Student: The target is RNA 2',3'-cyclic phosphodiesterase from Gammaproteobacteria.

Target sequence: MSSPSTTHDQRRLFLALWPEDAERRQMAEMAASIAGRRRVRDAHLHLTLVFLGATDSAHLAAYEAALADVSVPILDLILDRYGYWPRPRILWLGCSRSSLELDNLVANLRQRLCGCGFTPERRPFQAHITLARNHPGPAPMQSPVAPVHWRIGEVALVESLREENGSCYRVLRRWPG

Starting minibinder: MFDEEEFLKDPESFLRYFEEARRDPELRERIVEWIRSFPISGLDILYEFELWFFDDEMMNEFERWLRE

Predicted structure:
């Protein structure tokens, strides 16, 4: 029997922009065209905003209370750029033009969460959608032929679950409510 | 002893490094600094690479280390 103080009550959580079916399909088509067998499952495609990590029930309740009235702008993201990070071997989709509204949303989310005990990593937010993991690279030389225009005004709370065949993601909650 | 090339060839071999780091603060610091040199969150690295072979306690320890 393990200690009651830690791992039995913890969930691994993150906040994300979670695509609807139409945009998800477009992203999945891009991933299939450039990533092959290493591509992320269609259902897993997302843009992480804040990584919460291992979160017990008390912290989760505090985080949900801190976010209850959060204002989420309607974002218009143009996903028009492939990238590749060779050290982590991640092939990704992103925006050639930064979004002040997105950066401000992430900063606002972090600020609210810090008020109830969250400690963010110190590195800058880098918006991206992982298309493939453990990919040999390199990124395509050409930009995507048909960029994804992604209009979204909702933040999702997502749980990462350990499964036999890898991870599984489950949306627990969305804001605005 | 920490070797990036070994990781790139067989990421699951990293379990040995992470388990050793629980007992070796110098190795721990090198691994944490290496992960922090990535352009993405160290927490994303742990989950994106599907390092699910770590037990929850080890994952919690690395999450804590990356946040300091």
């Amino acid at each position: 029997m393990s200690s009651p103080s830690t791992t039995h009550d913890q969930r691994r959580l993150f906040l994300a922009l979670w695509p609807e079916d139409a945009e998800r399909r477009q992203m999945a088509e891009m991933a299939a065209s450039i990533a092959g067998r290493r591509r992320v499952r269609d259902a897993h495609l997302h843009l992480t905003l804040v990584f919460l990590g291992a979160t017990d029930s008390a912290h989760l309740a505090a985080y949900e209370a801190a976010l209850a009235d959060v204002s989420v702008p309607i974002l218009d993201l143009i996903l028009d750029r492939y990238g590749y990070w060779p050290r982590p071997r991640i092939l990704w989709l992103g925006c050639s033009r930064s979004s002040l509204e997105l950066d401000n949303l992430v900063a606002n989310l972090r600020q609210r969460l810090c008020g109830c005990g969250f400690t963010p990593e110190r590195r800058p937010f880098q918006a991206h959608i992982t298309l493939a993991r453990n990919h040999p690279g390199p990124a395509p030389m050409q930009s995507p032929v048909a960029p994804v225009h992604w209009r979204i005004g909702e933040v999702a709370l997502v749980e990462s679950l350990r499964e036999e065949n890898g991870s599984c993601y489950r949306v627990l909650r969305r804001w605005p409510g | 002893m920490f070797d990036e090339e070994e990781f790139l060839k067989d990421p699951e071999s990293f379990l040995r490094y992470f388990e050793e780091a629980r007992r070796d603060p110098e190795l721990r610091e090198r691994i944490v600094e290496w992960i922090r040199s990535f352009p993405i969150s160290g927490l994303d690295i742990l989950y994106e690479f599907e390092l699910w072979f770590f037990d929850d306690e080890m994952m919690n320890e690395f999450e804590r280390w990356l946040r300091e």

All structures and binding effects here are computed predictions, not measurements.

What does I40F do in the first round?

Tutor: Predicted binding hardly changes, so the start remains the template, the best design so far. In a binder loop, Ile40 lies against target Trp85 and His128. Phenylalanine keeps Trp85 and trades His128 for Pro88 and Ile90, apparently an even exchange.

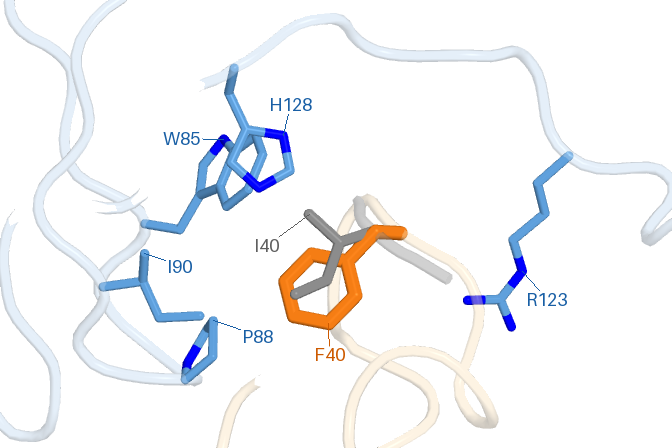
I40F, with the old side chain gray, the new one orange, and target residues including Trp85, Pro88 and His128 blue. In every panel, a dashed line is a polar contact in that particular model; a bond that most other predictions lack is treated as absent in the text.

Student: And W34Y/D44Q/F49Y?

Tutor: This is predicted to strengthen binding greatly and becomes the template. In helix 2, binder Tyr34 hydrogen-bonds to the backbone of target Arg87, which tryptophan only grazed. In helix 3, Gln44 settles against target Thr48 and Phe51, which aspartate scarcely reached. Binder Phe49 rested on target Pro88; tyrosine adds a hydroxyl and bonds to the backbone of Pro88, Arg89 and Asn134. These bonds plausibly help, but the binder also shifts, and no single replacement can take the credit.

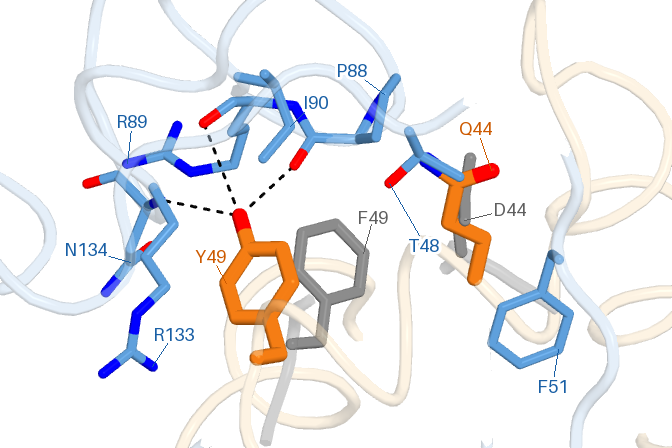
F49Y and D44Q, with target Thr48, Phe51, Pro88, Arg89 and Asn134.

Student: What about E5D?

Tutor: It ties by the score and is not kept. The binder's shorter loop residue stops lying against target Arg89 but retains their salt bridge, so the extra length seems dispensable.

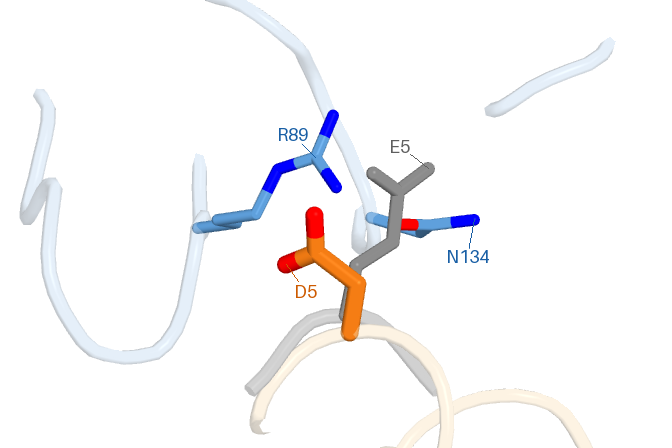
E5D beside target Arg89 and Asn134.

Student: How does I35D/F38Y/I40M fare?

Tutor: It is far inferior by the score. Binder Asp35, in helix 2, gains a salt bridge to target Arg123, and Tyr38 preserves the old loop contacts. Binder Met40, however, keeps only target Trp85, losing Gln126, His128 and a backbone bond to Arg123. Those losses may outweigh the new charge pair.

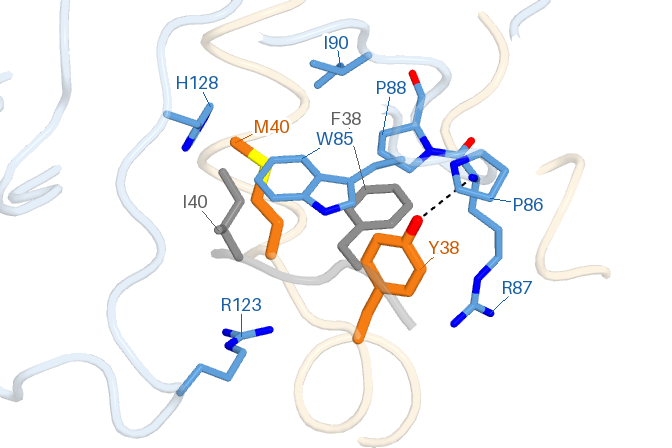
F38Y and I40M, with target Trp85, Arg87, Pro88 and Arg123.

Student: And G42P?

Tutor: Binding is predicted to weaken sharply. Binder Gly42, at the start of helix 3, only brushes target Arg123, whereas proline rests against it. That contact does not explain the drop.

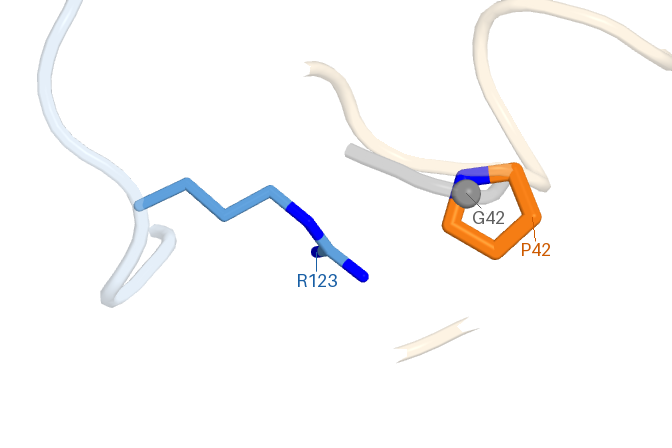
G42P beside target Arg123.

Student: What happens with I40Q/L43I/Y49W?

Tutor: The set is predicted to diminish binding greatly. Binder Gln40 adds hydrogen bonds to target Gln126 and His128, and Ile43 meets target Phe51 as leucine did. Binder Trp49 still bonds to target Pro88 but loses Arg89, Arg133 and Asn134, suggesting that tyrosine better suits this polar patch.

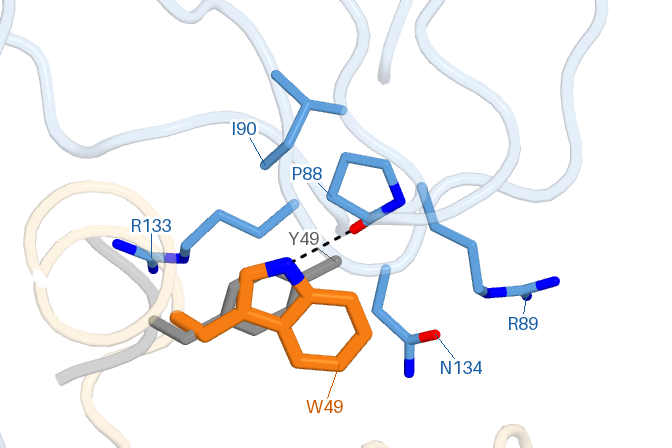
Y49W, with target Pro88, Arg89, Ile90 and Asn134.

Student: And P39W/G42P/F54P?

Tutor: Superior by the score, it becomes the template. In the binder's loops, Trp39 keeps target Trp85 and Gln126 but leaves Pro88, while Pro54 makes a backbone hydrogen bond to target Arg162 in place of phenylalanine's packing. Binder Pro42, costly alone, now only skims target Glu121 and Arg123. The binder sits differently, which may accommodate that proline, but the individual effects cannot be separated.

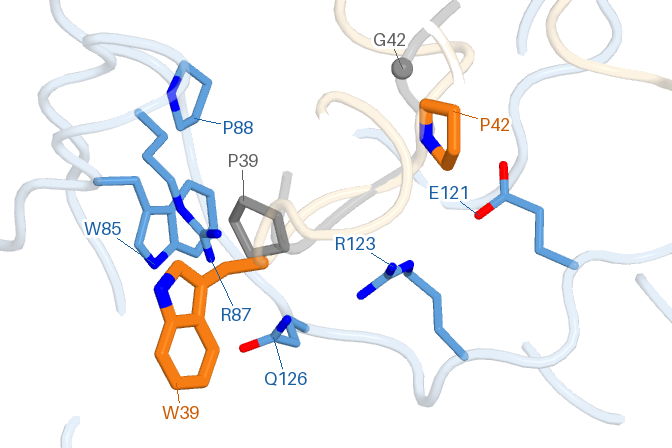
P39W and G42P, with target Trp85, Glu121, Arg123 and Gln126.

Student: What does R67L do?

Tutor: Predicted binding holds level, and the template stays. Binder Arg67, in helix 4, bonds to the backbone of target Leu52. Leucine makes no lasting contact, so that bond seems to matter little.

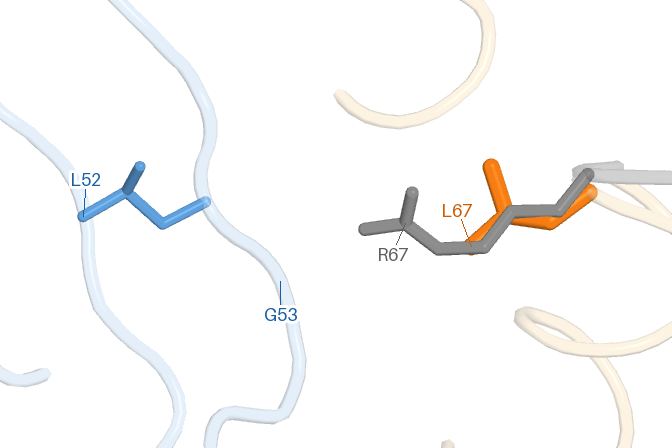
R67L, with target Leu52 and Gly53.

Student: And S41N/Y47L/E63F?

Tutor: This round is predicted to weaken binding. Binder Tyr47, in helix 3, nestles among target Arg12, Phe14 and Phe51 and bonds to the backbone of Leu13 and Gly53. Leucine keeps both phenylalanine contacts but has no hydroxyl to offer. Binder Asn41 loses serine's bond to target Glu121, and Phe63 loses glutamate's bond to target Ala54. Any of these losses could contribute.

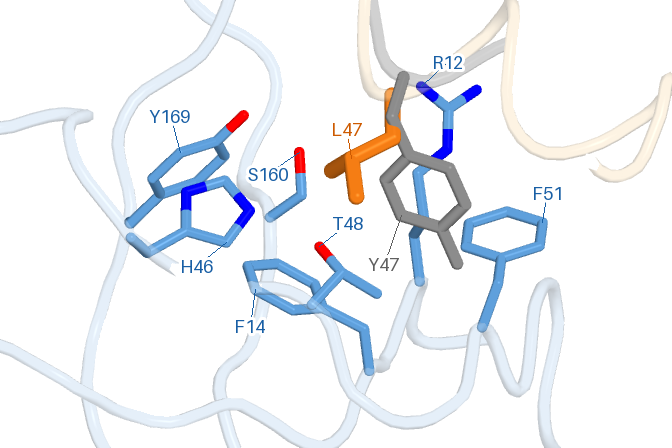
Y47L among target Arg12, Phe14, Phe51 and Tyr169.

Student: How about F38D/L43Y/Y47I?

Tutor: By the score, it is far inferior. Binder Asp38 gives up the ring's packing against target Arg87 and Pro88, while Ile47 loses tyrosine's bonds to the target backbone. Binder Tyr43 stays on target Phe51, so the other two are likelier causes, though the whole binder also moves.

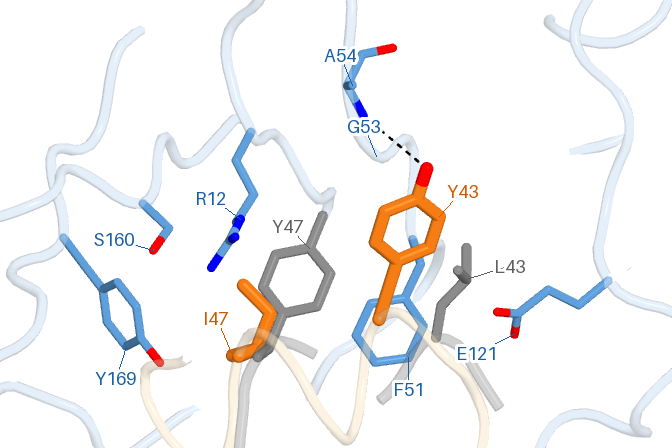
Y47I and L43Y, with target Arg12, Phe51, Gly53 and Tyr169.

Student: And F38L/I40F/Q44E?

Tutor: Binding is predicted to diminish steeply. Binder residues 38 and 40 both lose backbone bonds to target Arg123, and Phe40 leaves target Trp85 and Pro88 for Gln126. Binder Glu44 keeps glutamine's contacts but adds a charge. I40F alone was neutral in the starting design, so its companions or the changed template probably matter.

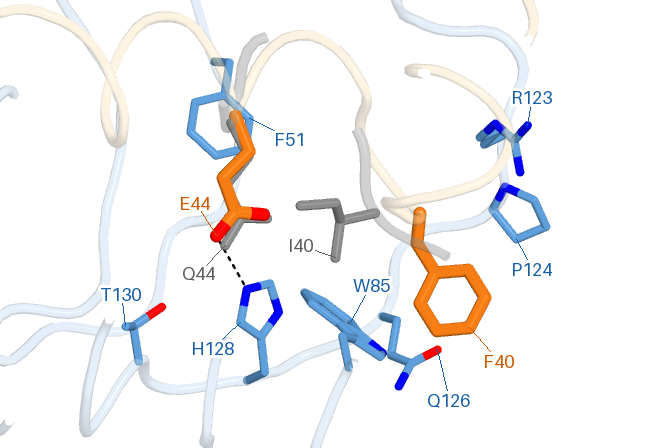
I40F and Q44E, with target Phe51, Trp85, Gln126 and His128.

Student: What comes of L43M/N60D/E63K?

Tutor: It is predicted to weaken binding greatly. In helix 4, binder Asn60 and Glu63 bonded to target Arg12 and the Ala54 backbone, respectively; neither replacement finds a stable partner. Binder Met43 also draws away from target Phe51 as the binder shifts. Loosening along these target strands may be responsible.

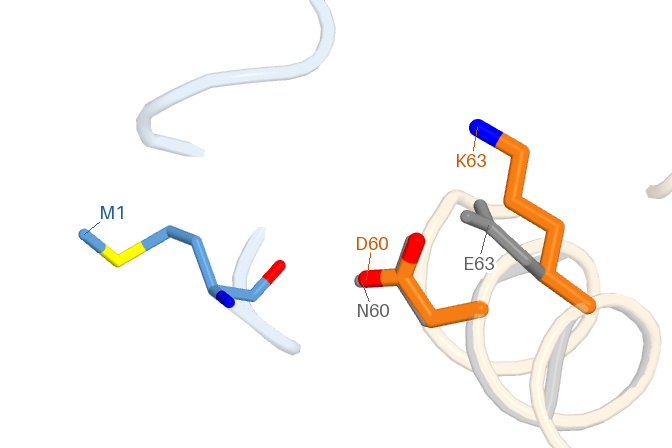
E63K and N60D, with the old binder overlaid on the new pose and target Met1 drawn.

Student: And L51D?

Tutor: This replacement is predicted to boost binding and joins the template. Binder Leu51, in helix 3, lay against target Gly166 and Ser167. Aspartate hydrogen-bonds to both the backbone and side chain of that serine, so a small acceptor appears to suit this polar spot better than a hydrocarbon.

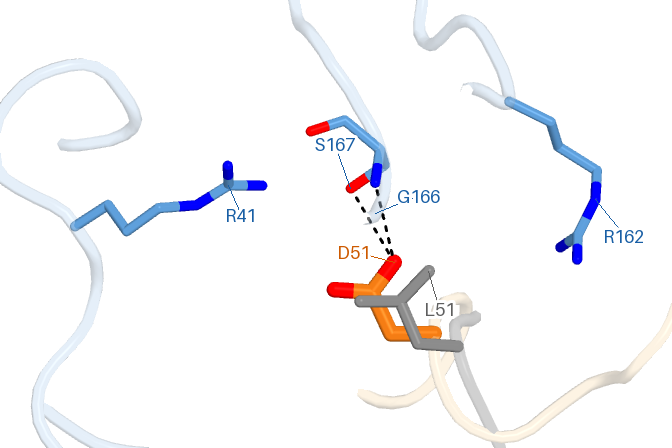
L51D, with target Arg162, Gly166 and Ser167.

Student: What about D55S?

Tutor: The score barely moves, so the template stands. Aspartate and serine at this binder loop position both just graze target Arg162, leaving little to lose.

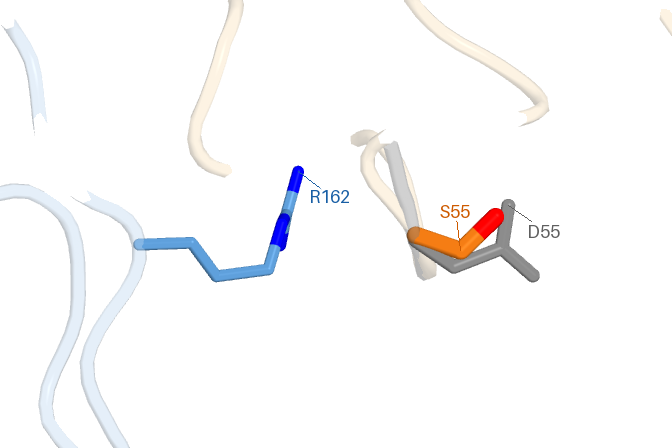
D55S near target Arg162.

Student: And I40V/E57P/E63R?

Tutor: That variant is far inferior by the score. Binder Val40 still meets target Trp85 and Pro88, but Arg63 loses glutamate's bond to target Ala54. Binder position 57 had little contact, though proline might disturb helix 4. Every tested change at 63 loses that bond in an inferior design, but none comes alone.

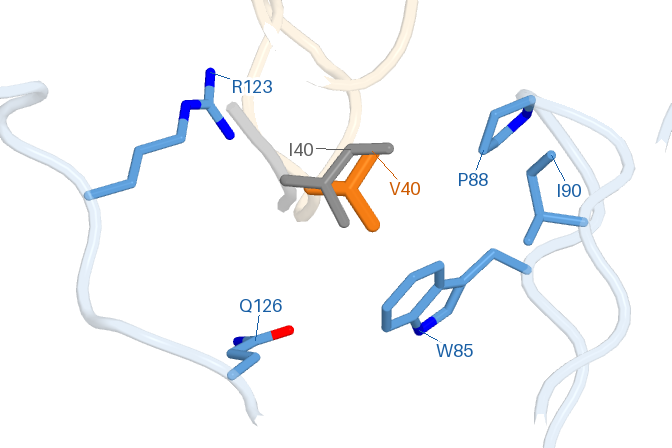
I40V, with target Trp85, Pro88 and Ile90.

Student: What does I45G do?

Tutor: On its own, it is predicted to diminish binding greatly. Binder Ile45 leans on target Pro88, and glycine has no side chain to do so. Both the lost hydrophobic contact and a more flexible helix 3 are plausible causes.

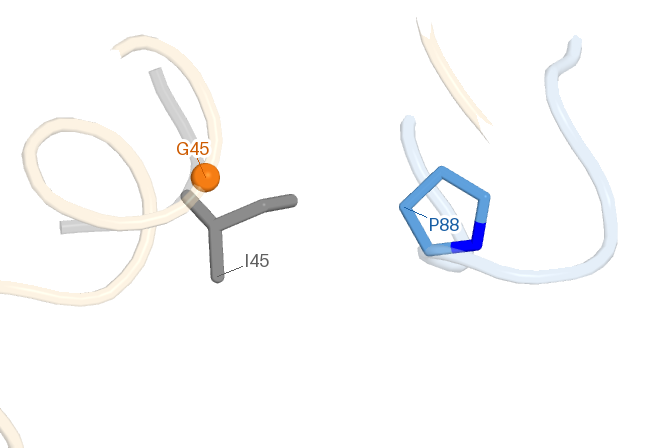
I45G beside target Pro88.

Student: And R36Y/Y47E/E57L?

Tutor: It is inferior by the score. Binder Tyr36 keeps the backbone bond to target Arg123, and position 57 stays peripheral. Binder Glu47 bonds to target His46 and Thr48 but retains only Phe51 from tyrosine's partners, probably a poor trade.

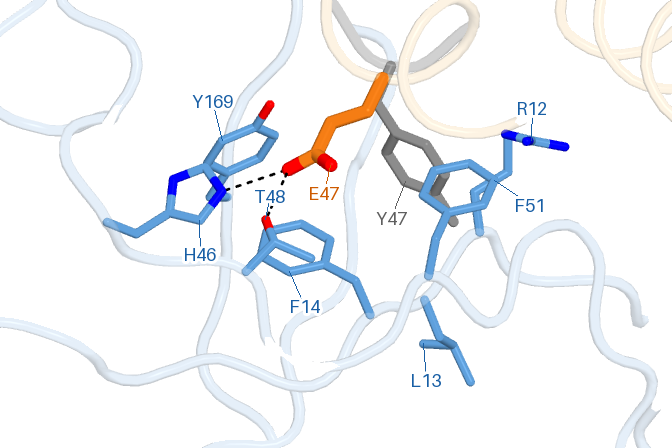
Y47E among target Phe14, His46, Thr48 and Phe51.

Student: How does F38V compare?

Tutor: Predicted binding is about unchanged, and the template keeps Phe38. Valine also rests against target Arg87 and Pro88, suggesting that this loop position needs no aromatic ring.

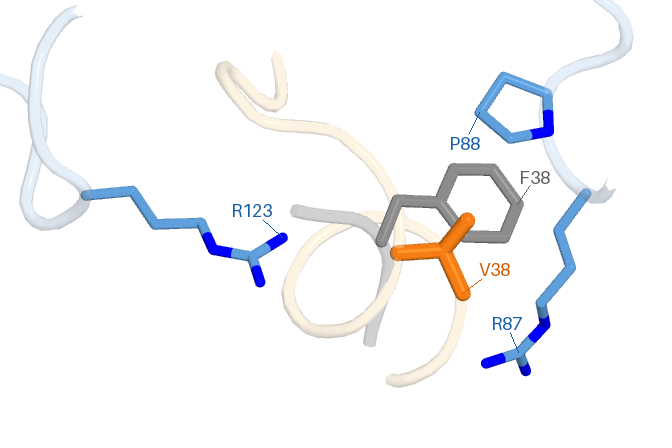
F38V, with target Arg87, Pro88 and Arg123.

Student: Which design is best overall?

Tutor: The one carrying W34Y/D44Q/F49Y, P39W/G42P/F54P and L51D. It is far superior to the start by the score, and its interface is modelled with confidence.

Its sequence: MFDEEEFLKDPESFLRYFEEARRDPELRERIVEYIRSFWISPLQILYEYEDWFPDDEMMNEFERWLRE

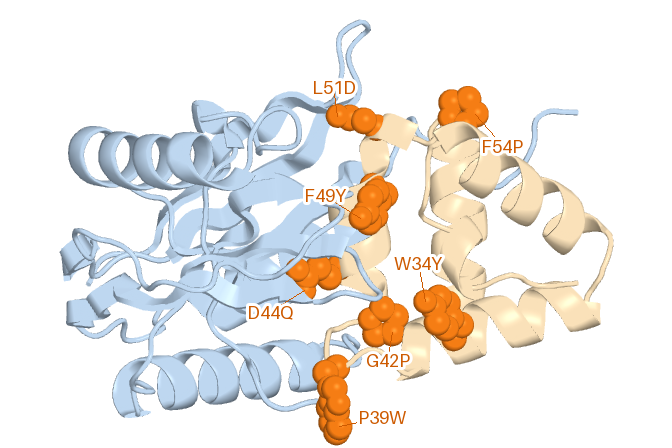
The final complex, with the target pale blue, the binder pale orange, and side chains that differ from the start as orange spheres.

Student: What does this target want from a binder?

Tutor: The predictions favor a helix 3 that combines packing with hydrogen bonds. Single replacements give the clearest evidence: hydrophobic Ile45 against target Pro88, and the acceptor Asp51 at target Ser167. Combined replacements point to binder Tyr47 and Tyr49, which bond to the target backbone, and Gln44 against target Phe51. Binder Glu48 pairs with target Arg133 but is never varied.

Around that helix, the predictions favor hydrophobic binder residues at 38 and 40, facing target Trp85, Arg87 and Pro88, and hydrogen-bonding side chains at binder positions 60 and 63. Binder positions 5, 55 and 67 tolerate the replacements tried. The predictions disfavor glycine at 45, proline at 42 without its accompanying replacements, and combinations that remove Tyr47, Tyr49 or Glu63 from the binder.